# Changes to a minibinder against a carboxymuconolactone decarboxylase family protein

The target was a carboxymuconolactone decarboxylase family protein from Nocardiaceae.

Target sequence: MPADQRERGLAMMDRVYGPGYHELVPPEEHSFPSAEETVRHLFGDIWSRPGLGMRERRLITIGATAMLGRADLLETQARGALLAGDLTAEELREIVLHLHFYVGWPNATSIMAAVEKVIRGS

Starting binder sequence: SGRSADERRRELEELKMEKGMELQAALAADDGSDPARSRRIDELIDDLTAISEVRQRGEVPTEEFLEYLRARR

Predicted starting complex, target first:
């Protein structure tokens, strides 16, 4: 049961961020409690709850990351969305435009560069 | 004559906004047919990525890094 939830969490991480992403997670015996809660609870349960689909959850997560100005996380999220086919390059550009008016232009500048990096490097 | 950390942080933000505005303009003009524009877009993306990395680490930008960014205008 707990191992099953961890396995589901690792599989969901790959669906969200791309094949093989789970390999970045250390073995359980070398992991921290907060990392294990992220794998088991966030990815192993929350991401699969029926109240919102994957696409909607990606949009919420991108918005939160953009407000933090974390371009590195935004790259990972945008790349995962493209690989899964949940968002297109055109939609990612629309998201960046929209967020210019919500996250402040300094954050939006970083996010624009991150999204364009992903689109052009794909 | 070294500048303060606050002055260097302020210049980094000014360079970031300047490069961001140039990137927006270059992307709006880009139809994929101009290799020089494409190279410039890639350079601006690289510079903005490097700026994001410095900011993410909480570092004060060095004068050498600021000179590098200015030279790439």
């Amino acid at each position: 049961m707990p191992a099953d939830q961890r396995e589901r969490g690792l599989a969901m991480m790959d669906r969200v961020y791309g094949p093989g992403y789970h390999e970045l997670v250390p073995p359980e015996e070398h992991s921290f409690p907060s990392a294990e809660e992220t794998v088991r609870h966030l990815f192993g349960d929350i991401w699969s709850r029926p109240g919102l689909g994957m696409r909607e959850r990606r949009l919420i997560t991108i918005g939160a990351t953009a407000m933090l100005g974390r371009a590195d996380l935004l790259e990972t999220q945008a790349r995962g969305a493209l690989l899964a086919g949940d968002l297109t390059a055109e939609e990612l550009r629309e998201i960046v435009l929209h967020l210019h008016f919500y996250v402040g232009w300094p954050n939006a500048t970083s996010i624009m560069a991150a999204v364009e990096k992903v689109i052009r490097g794909s | 004559s070294g500048r303060s950390a606050d002055e260097r942080r302020r210049e980094l933000e000014e360079l970031k906004m300047e490069k961001g505005m140039e990137l927006q303009a270059a992307l709006a003009a880009d139809d994929g047919s101009d290799p020089a524009r494409s190279r410039r877009i890639d350079e601006l993306i690289d510079d903005l990525t490097a700026i994001s990395e410095v900011r993410q680490r909480g570092e004060v930008p060095t004068e050498e890094f600021l000179e590098y960014l200015r030279a790439r205008r």

However plausible, the structures and binding effects described here were computed, not measured.

## Round 1: M17R

M17R, in the binder's first helix, strengthened the modelled interaction and became the working design. Methionine had lain against target W105 and P106, whereas arginine met only W105. Binder K16 gained packing with target W105 and binder L27 with target M112, while binder Q24 lost its hydrogen bond to target H100. Arginine can lie favorably along a tryptophan ring, which may have helped.

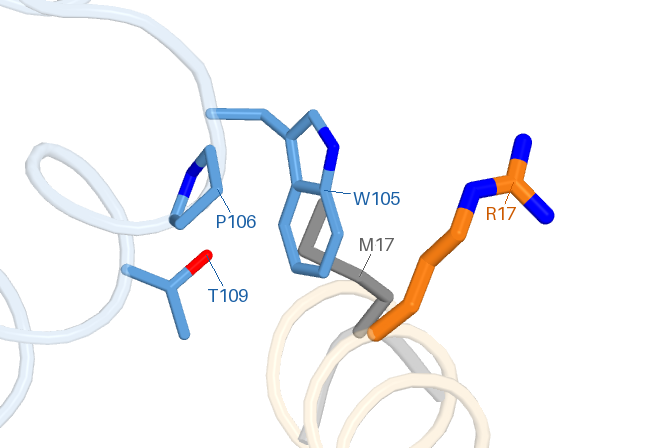
M17R beside target W105, P106 and T109, with the old side chain gray, the new one orange and target residues blue. Each close-up shows one of several predicted models, with close polar atoms joined by dashes; a bond that most other predictions lack is treated as absent in the text.

## Round 2: D30Y/I45E

With D30Y/I45E, the modelled interaction became much weaker, and the pair was dropped. Binder D30, in a loop, had only grazed target R120, while I45, in the second helix, had rested on target E116 and K117. The variant could not be placed reliably. Trading hydrophobic packing for a negative charge near target E116 was a plausible cause, though neither change was tried alone.

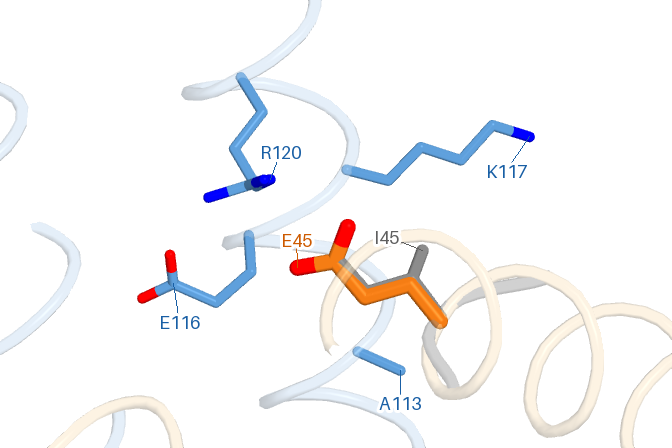
I45E laid onto the earlier pose, near target A113, E116, K117 and R120.

## Round 3: D30E/T49A

D30E/T49A weakened the modelled interaction and was not kept. Binder D30 had brushed target R120, and T49, in the second helix, had brushed target E75 and K117. Neither replacement held a steady contact, although binder Q24 regained its hydrogen bond to target H100. Such marginal losses did not clearly explain the result.

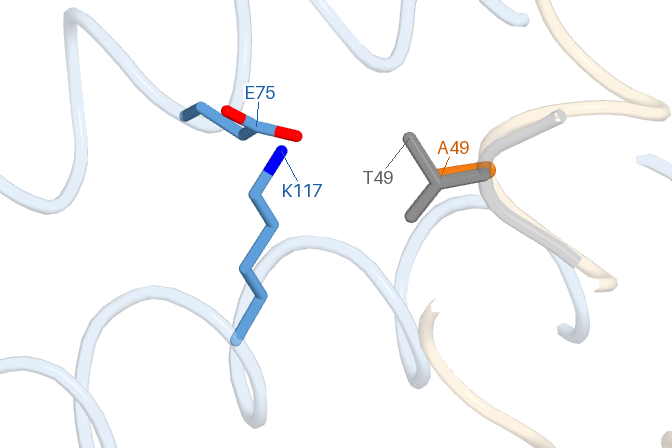
T49A with target E75 and K117.

## Round 4: L23R/S52K

The modelled interaction was far weaker after L23R/S52K, so the working design stayed as it was. Binder L23, in the first helix, had covered target M112 and A113, and S52, in the second, had lightly touched target A71 and S110. No dependable pose emerged. Long, charged side chains probably suited these uncharged surfaces poorly, but their separate effects were unknown.

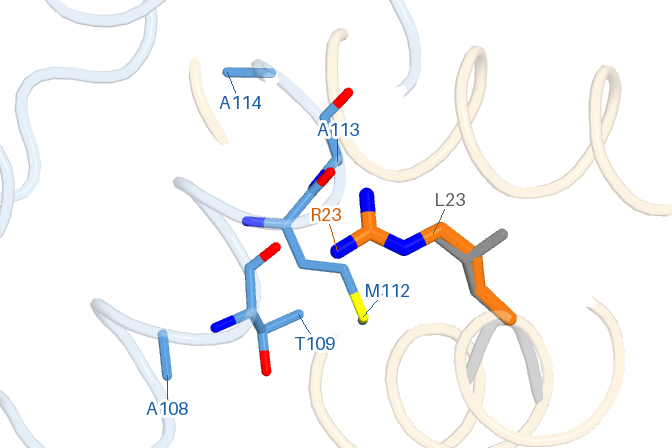
L23R superimposed on the earlier pose, near target T109, M112 and A113.

## Round 5: G20Q/Q24R

G20Q/Q24R, both in the first helix, left the modelled interaction much weaker and was discarded. Binder G20 had made glancing contact with target T109 and M112, and binder Q24 had leaned on M112. The variant's placement was uncertain. Glycine may have left room for the helix to approach the target, room that glutamine would fill, though the arginine could also have contributed.

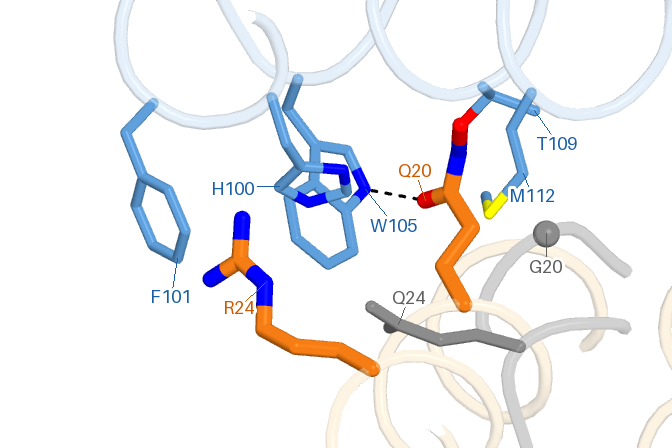
G20Q/Q24R with target H100, W105, T109 and M112.

## Round 6: E13M/L48I

E13M/L48I gave a stronger modelled interaction, and both changes joined M17R in the working design. In the first helix, binder E13 had scarcely reached target W105, but methionine settled against both W105 and P106. In the second, isoleucine kept leucine's contacts with target T109 and A113. A flexible hydrophobic chain against two rings offered the more visible explanation, although a better fit at binder position 48 remained possible.

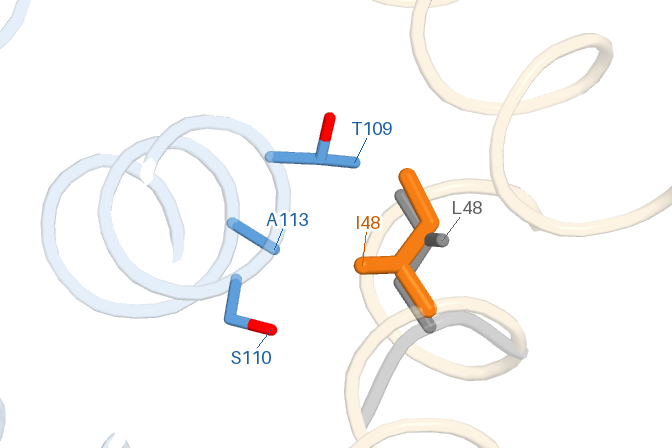
L48I beside target T109, S110 and A113.

## Round 7: L23F/I48L

Combining L23F with the reversion I48L made the modelled interaction far weaker, and neither was retained. Phenylalanine kept target M112 and A113 and added E116, while binder L48 still met target T109 and A113. Binder M21 gained packing with target W105, and binder Q24 a hydrogen bond to target T109. However, binder M13 lost target W105 and P106, and binder K16 lost W105. The larger ring may have displaced the first helix, though the reversion's share was unresolved.

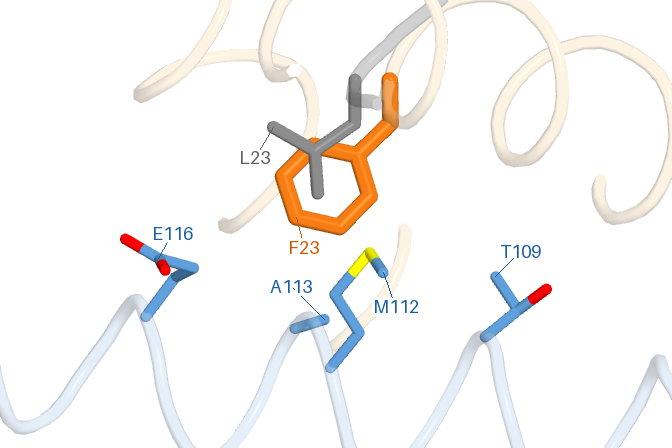
L23F with target T109, M112, A113 and E116.

## Round 8: L27Y/S38T

A much weaker modelled interaction followed L27Y/S38T, which was set aside. Binder L27, in the first helix, had rested against target M112 and E116. Binder S38, in the second, had hydrogen-bonded to target R120 through both backbone and side chain. Added bulk at either site might have disturbed this end of the interface, but there was no trustworthy pose to show how.

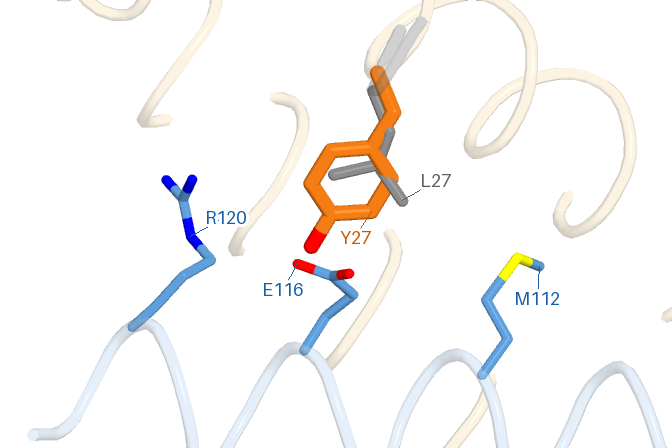
L27Y laid onto the earlier pose, beside target M112, E116 and R120.

## Round 9: G20A

G20A alone greatly weakened the modelled interaction, so glycine stayed. Where glycine had skimmed target T109 and M112, alanine pressed against W105 and T109. Meanwhile, binder M13 lost its packing with target W105, and binder K16 with target W105 and P106. Even a methyl group seemed enough to push neighboring side chains off the target, consistent with the crowding suspected for G20Q.

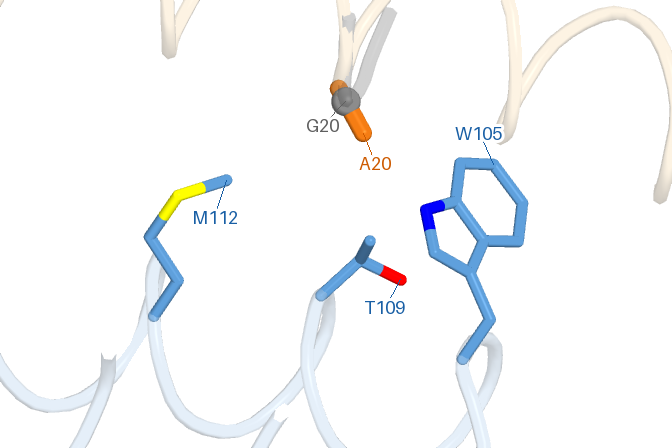
G20A among target W105, T109 and M112.

## Round 10: L27M/I41V

The modelled interaction got weaker with L27M/I41V, and the pair was left out. Methionine preserved the contacts with target M112 and E116, and valine, in the second helix, still touched target R120. Binder D30 even gained a salt bridge to that arginine. The contacts did not account for the decline, though a more flexible chain and a shorter one might have fitted less snugly.

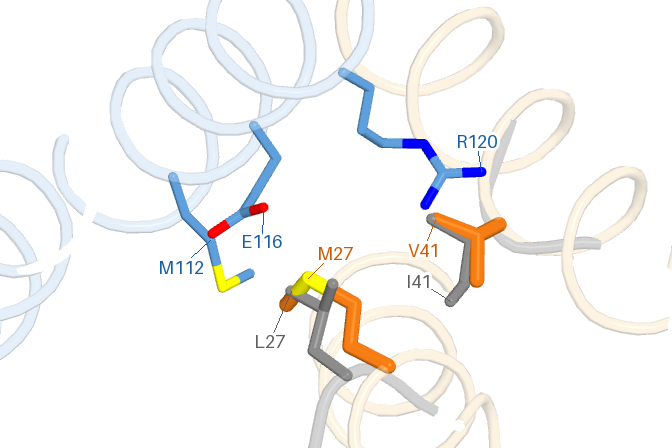
L27M/I41V with target M112, E116 and R120.

## Round 11: R17P

R17P made the modelled interaction much weaker and was rejected. Arginine had lain against target W105, whereas proline found no lasting contact. Binder M13 also came away from target W105 and P106, and binder K16 from W105. Proline cannot donate a helical backbone hydrogen bond, so it may have distorted the first helix as well as removing a long side chain.

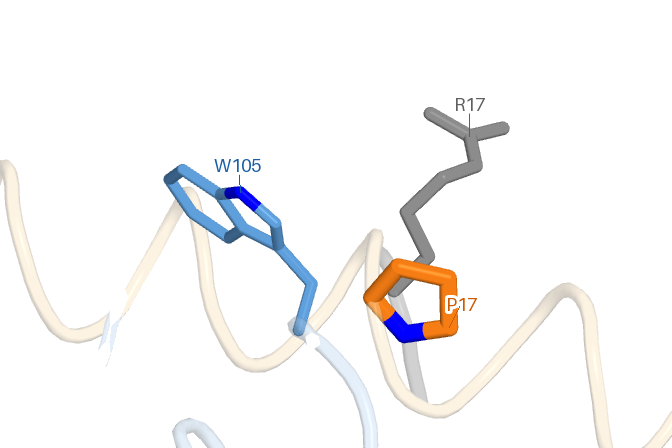
R17P beside target W105.

## Round 12: I45W/Q56H

After I45W/Q56H, both in the second helix, the modelled interaction was far weaker, and the working design was unchanged. Binder I45 had contacted target E116 and K117, and binder Q56 had contacted R70 in a target loop. No reliable arrangement was found for the variant. Tryptophan may have been too large for the isoleucine's site, but the histidine could not be excluded as a cause.

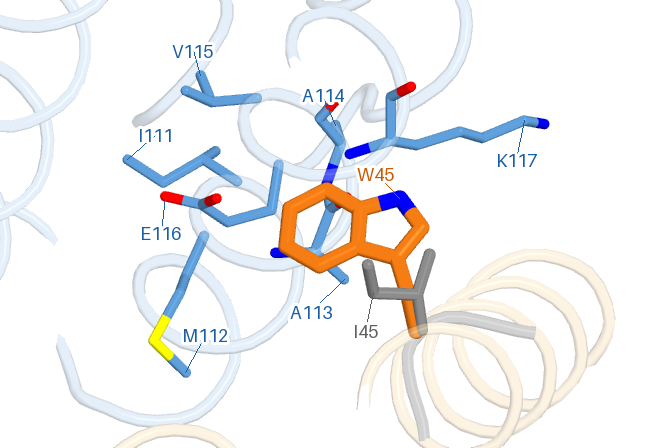
I45W superimposed on the earlier pose, near target A113, E116 and K117.

## Round 13: K16M/S52T

The modelled interaction grew stronger with K16M/S52T, and both changes entered the working design. In the first helix, methionine retained lysine's packing with target W105, P106 and T109 but gave up hydrogen bonds to S110 and the P106 backbone. Threonine kept the hydrogen bond that binder S52 by then made to target S110, and added packing there. Avoiding a partly buried charge and filling space with a methyl group could each have helped.

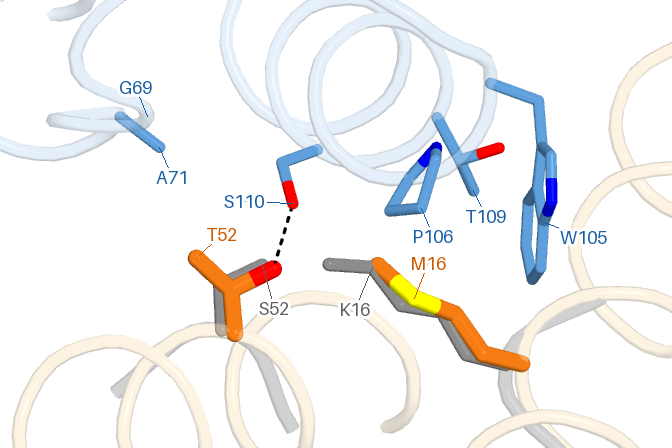
K16M/S52T with target A71, W105, P106, T109 and S110.

## Round 14: L27Y

On its own, L27Y weakened the modelled interaction and was not adopted. Tyrosine kept contact with target E116, hydrogen-bonded to it and reached target R93, but left M112. Binder L23 also lost target A113. Binder M16 gained contact with target S110, and binder Q56 a hydrogen bond to the target G69 backbone, yet these apparently did not repay the lost hydrophobic fit. The decline was milder than in round 8, though the different working design prevented assigning the gap to S38T.

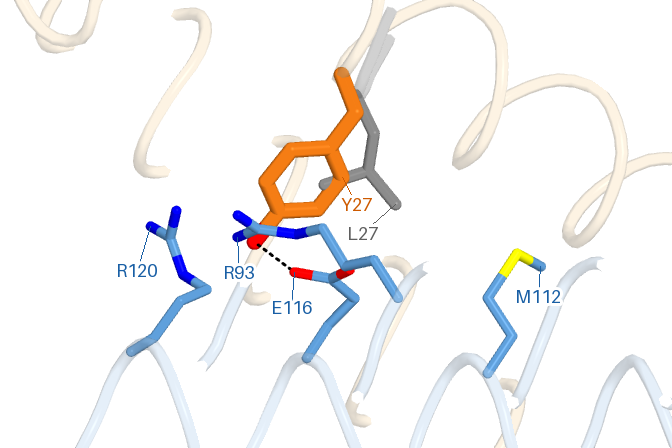
L27Y with target R93, M112, E116 and R120.

## Round 15: R55L

R55L, in the second helix, left the modelled interaction essentially unchanged, and arginine was retained. It had only skirted target P106 and N107, and leucine made no persistent contact, although binder M16 picked up target S110. The position appeared to contribute little to the interface.

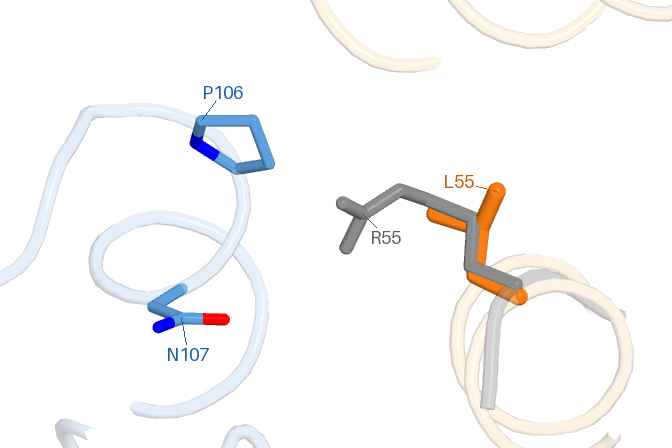
R55L near target P106 and N107.

## Round 16: D42S/T52I

D42S/T52I produced a much weaker modelled interaction and was dropped. Binder D42, in the second helix, had formed a salt bridge with target R120, which serine hardly reached. Isoleucine lay against target A71 and S110 but lacked threonine's hydrogen bond to S110. Binder Q56 exchanged packing with target R70 for a hydrogen bond to the G69 backbone. Losing the salt bridge, the hydroxyl or both probably drove the decline.

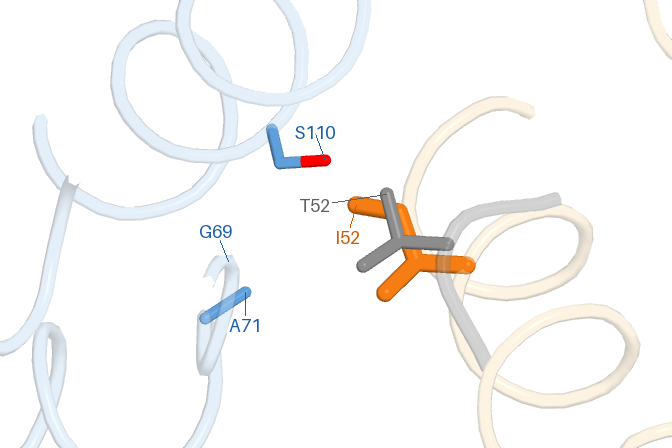
T52I beside target G69, A71 and S110.

## Round 17: Q24M/I48M

The modelled interaction weakened sharply with Q24M/I48M, and neither change was kept. Binder position 24 still met target M112, and position 48 still met target T109 and A113. Binder M16 lost target T109, while binder D30 gained a salt bridge to target R120. A longer side chain might have crowded binder M16, but the contacts did not explain so large an effect.

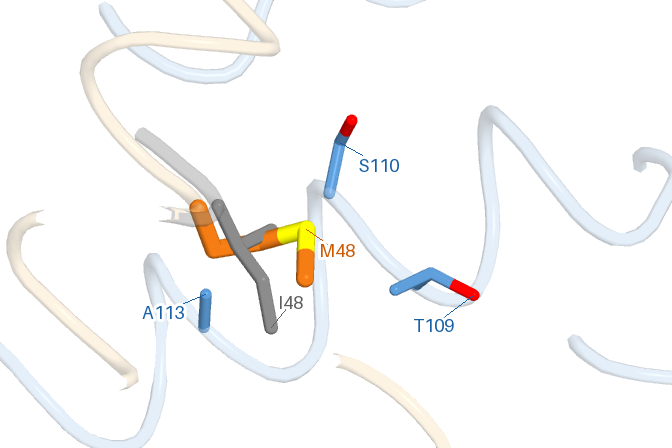
I48M with target T109, S110 and A113.

## Round 18: R17P

Repeated with K16M/S52T in place, R17P gave a weaker modelled interaction and was again discarded. This time proline maintained contact with target W105, and binder R55 gained target P106, but binder L27 lost target M112. The penalty was smaller than in round 11, perhaps because the neighboring packing survived. Strain in the first helix would fit both results.

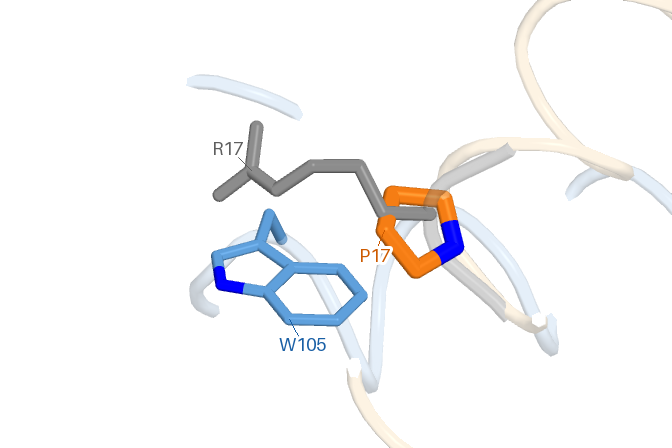
R17P with target W105.

## Round 19: D42E

With D42E, the modelled interaction stayed about the same, and aspartate remained in the working design. Glutamate preserved the salt bridge to target R120, suggesting that charge mattered more here than exact side-chain length.

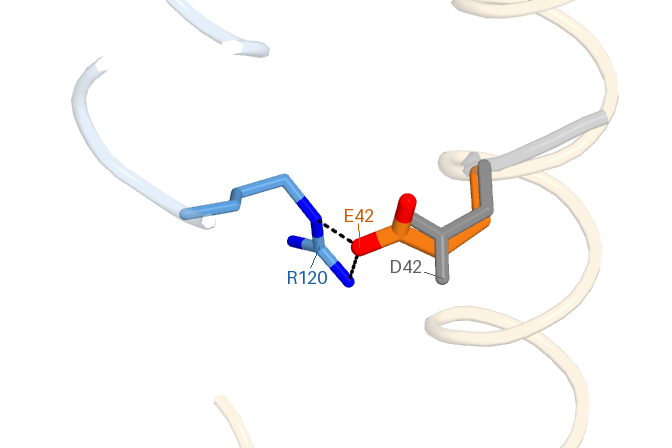
D42E beside target R120.

## The final design: E13M/K16M/M17R/L48I/S52T

The best design was the one reached in round 13. Its modelled interaction was far stronger than that of the starting binder, and its interface was predicted with confidence.

Final binder sequence: SGRSADERRRELMELMREKGMELQAALAADDGSDPARSRRIDELIDDITAITEVRQRGEVPTEEFLEYLRARR

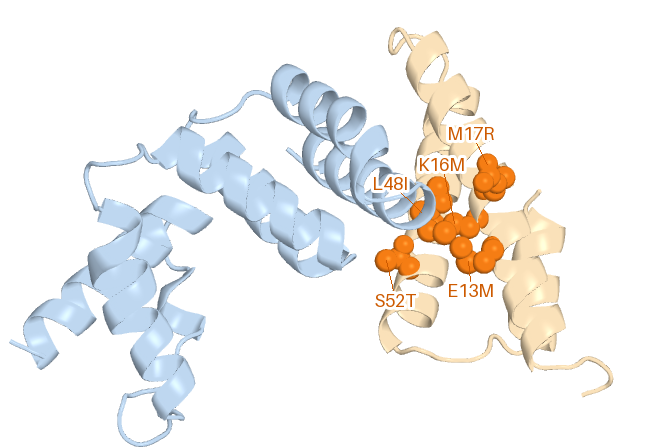
The whole final complex, with the target pale blue, the binder pale orange and side chains that differ from the start as orange spheres.

## What the predictions favored

Around target W105 and P106, the predictions favored methionines at binder positions 13 and 16, each introduced as part of a pair, and arginine at 17. They disfavored proline at 17, and even alanine in place of binder G20.

Along target T109, M112, A113, E116 and K117, they favored medium-sized aliphatic side chains, namely binder L23, L27, I45 and I48, with Q24 alongside. Every variant that put an aromatic, charged or methionine side chain at these positions had a weaker modelled interaction, although only L27Y was tried alone.

At target S110, the predictions favored a small hydroxyl-bearing partner, binder T52, with binder Q56 resting on nearby target R70. At target R120, they favored hydrogen bonds from binder S38, packing from I41 and either acidic residue at 42. Extra polar contacts from binder positions 24, 27, 30 or 56 did not rescue the variants that gained them, so the predictions favored preserving the close hydrophobic fit over adding bonds around it.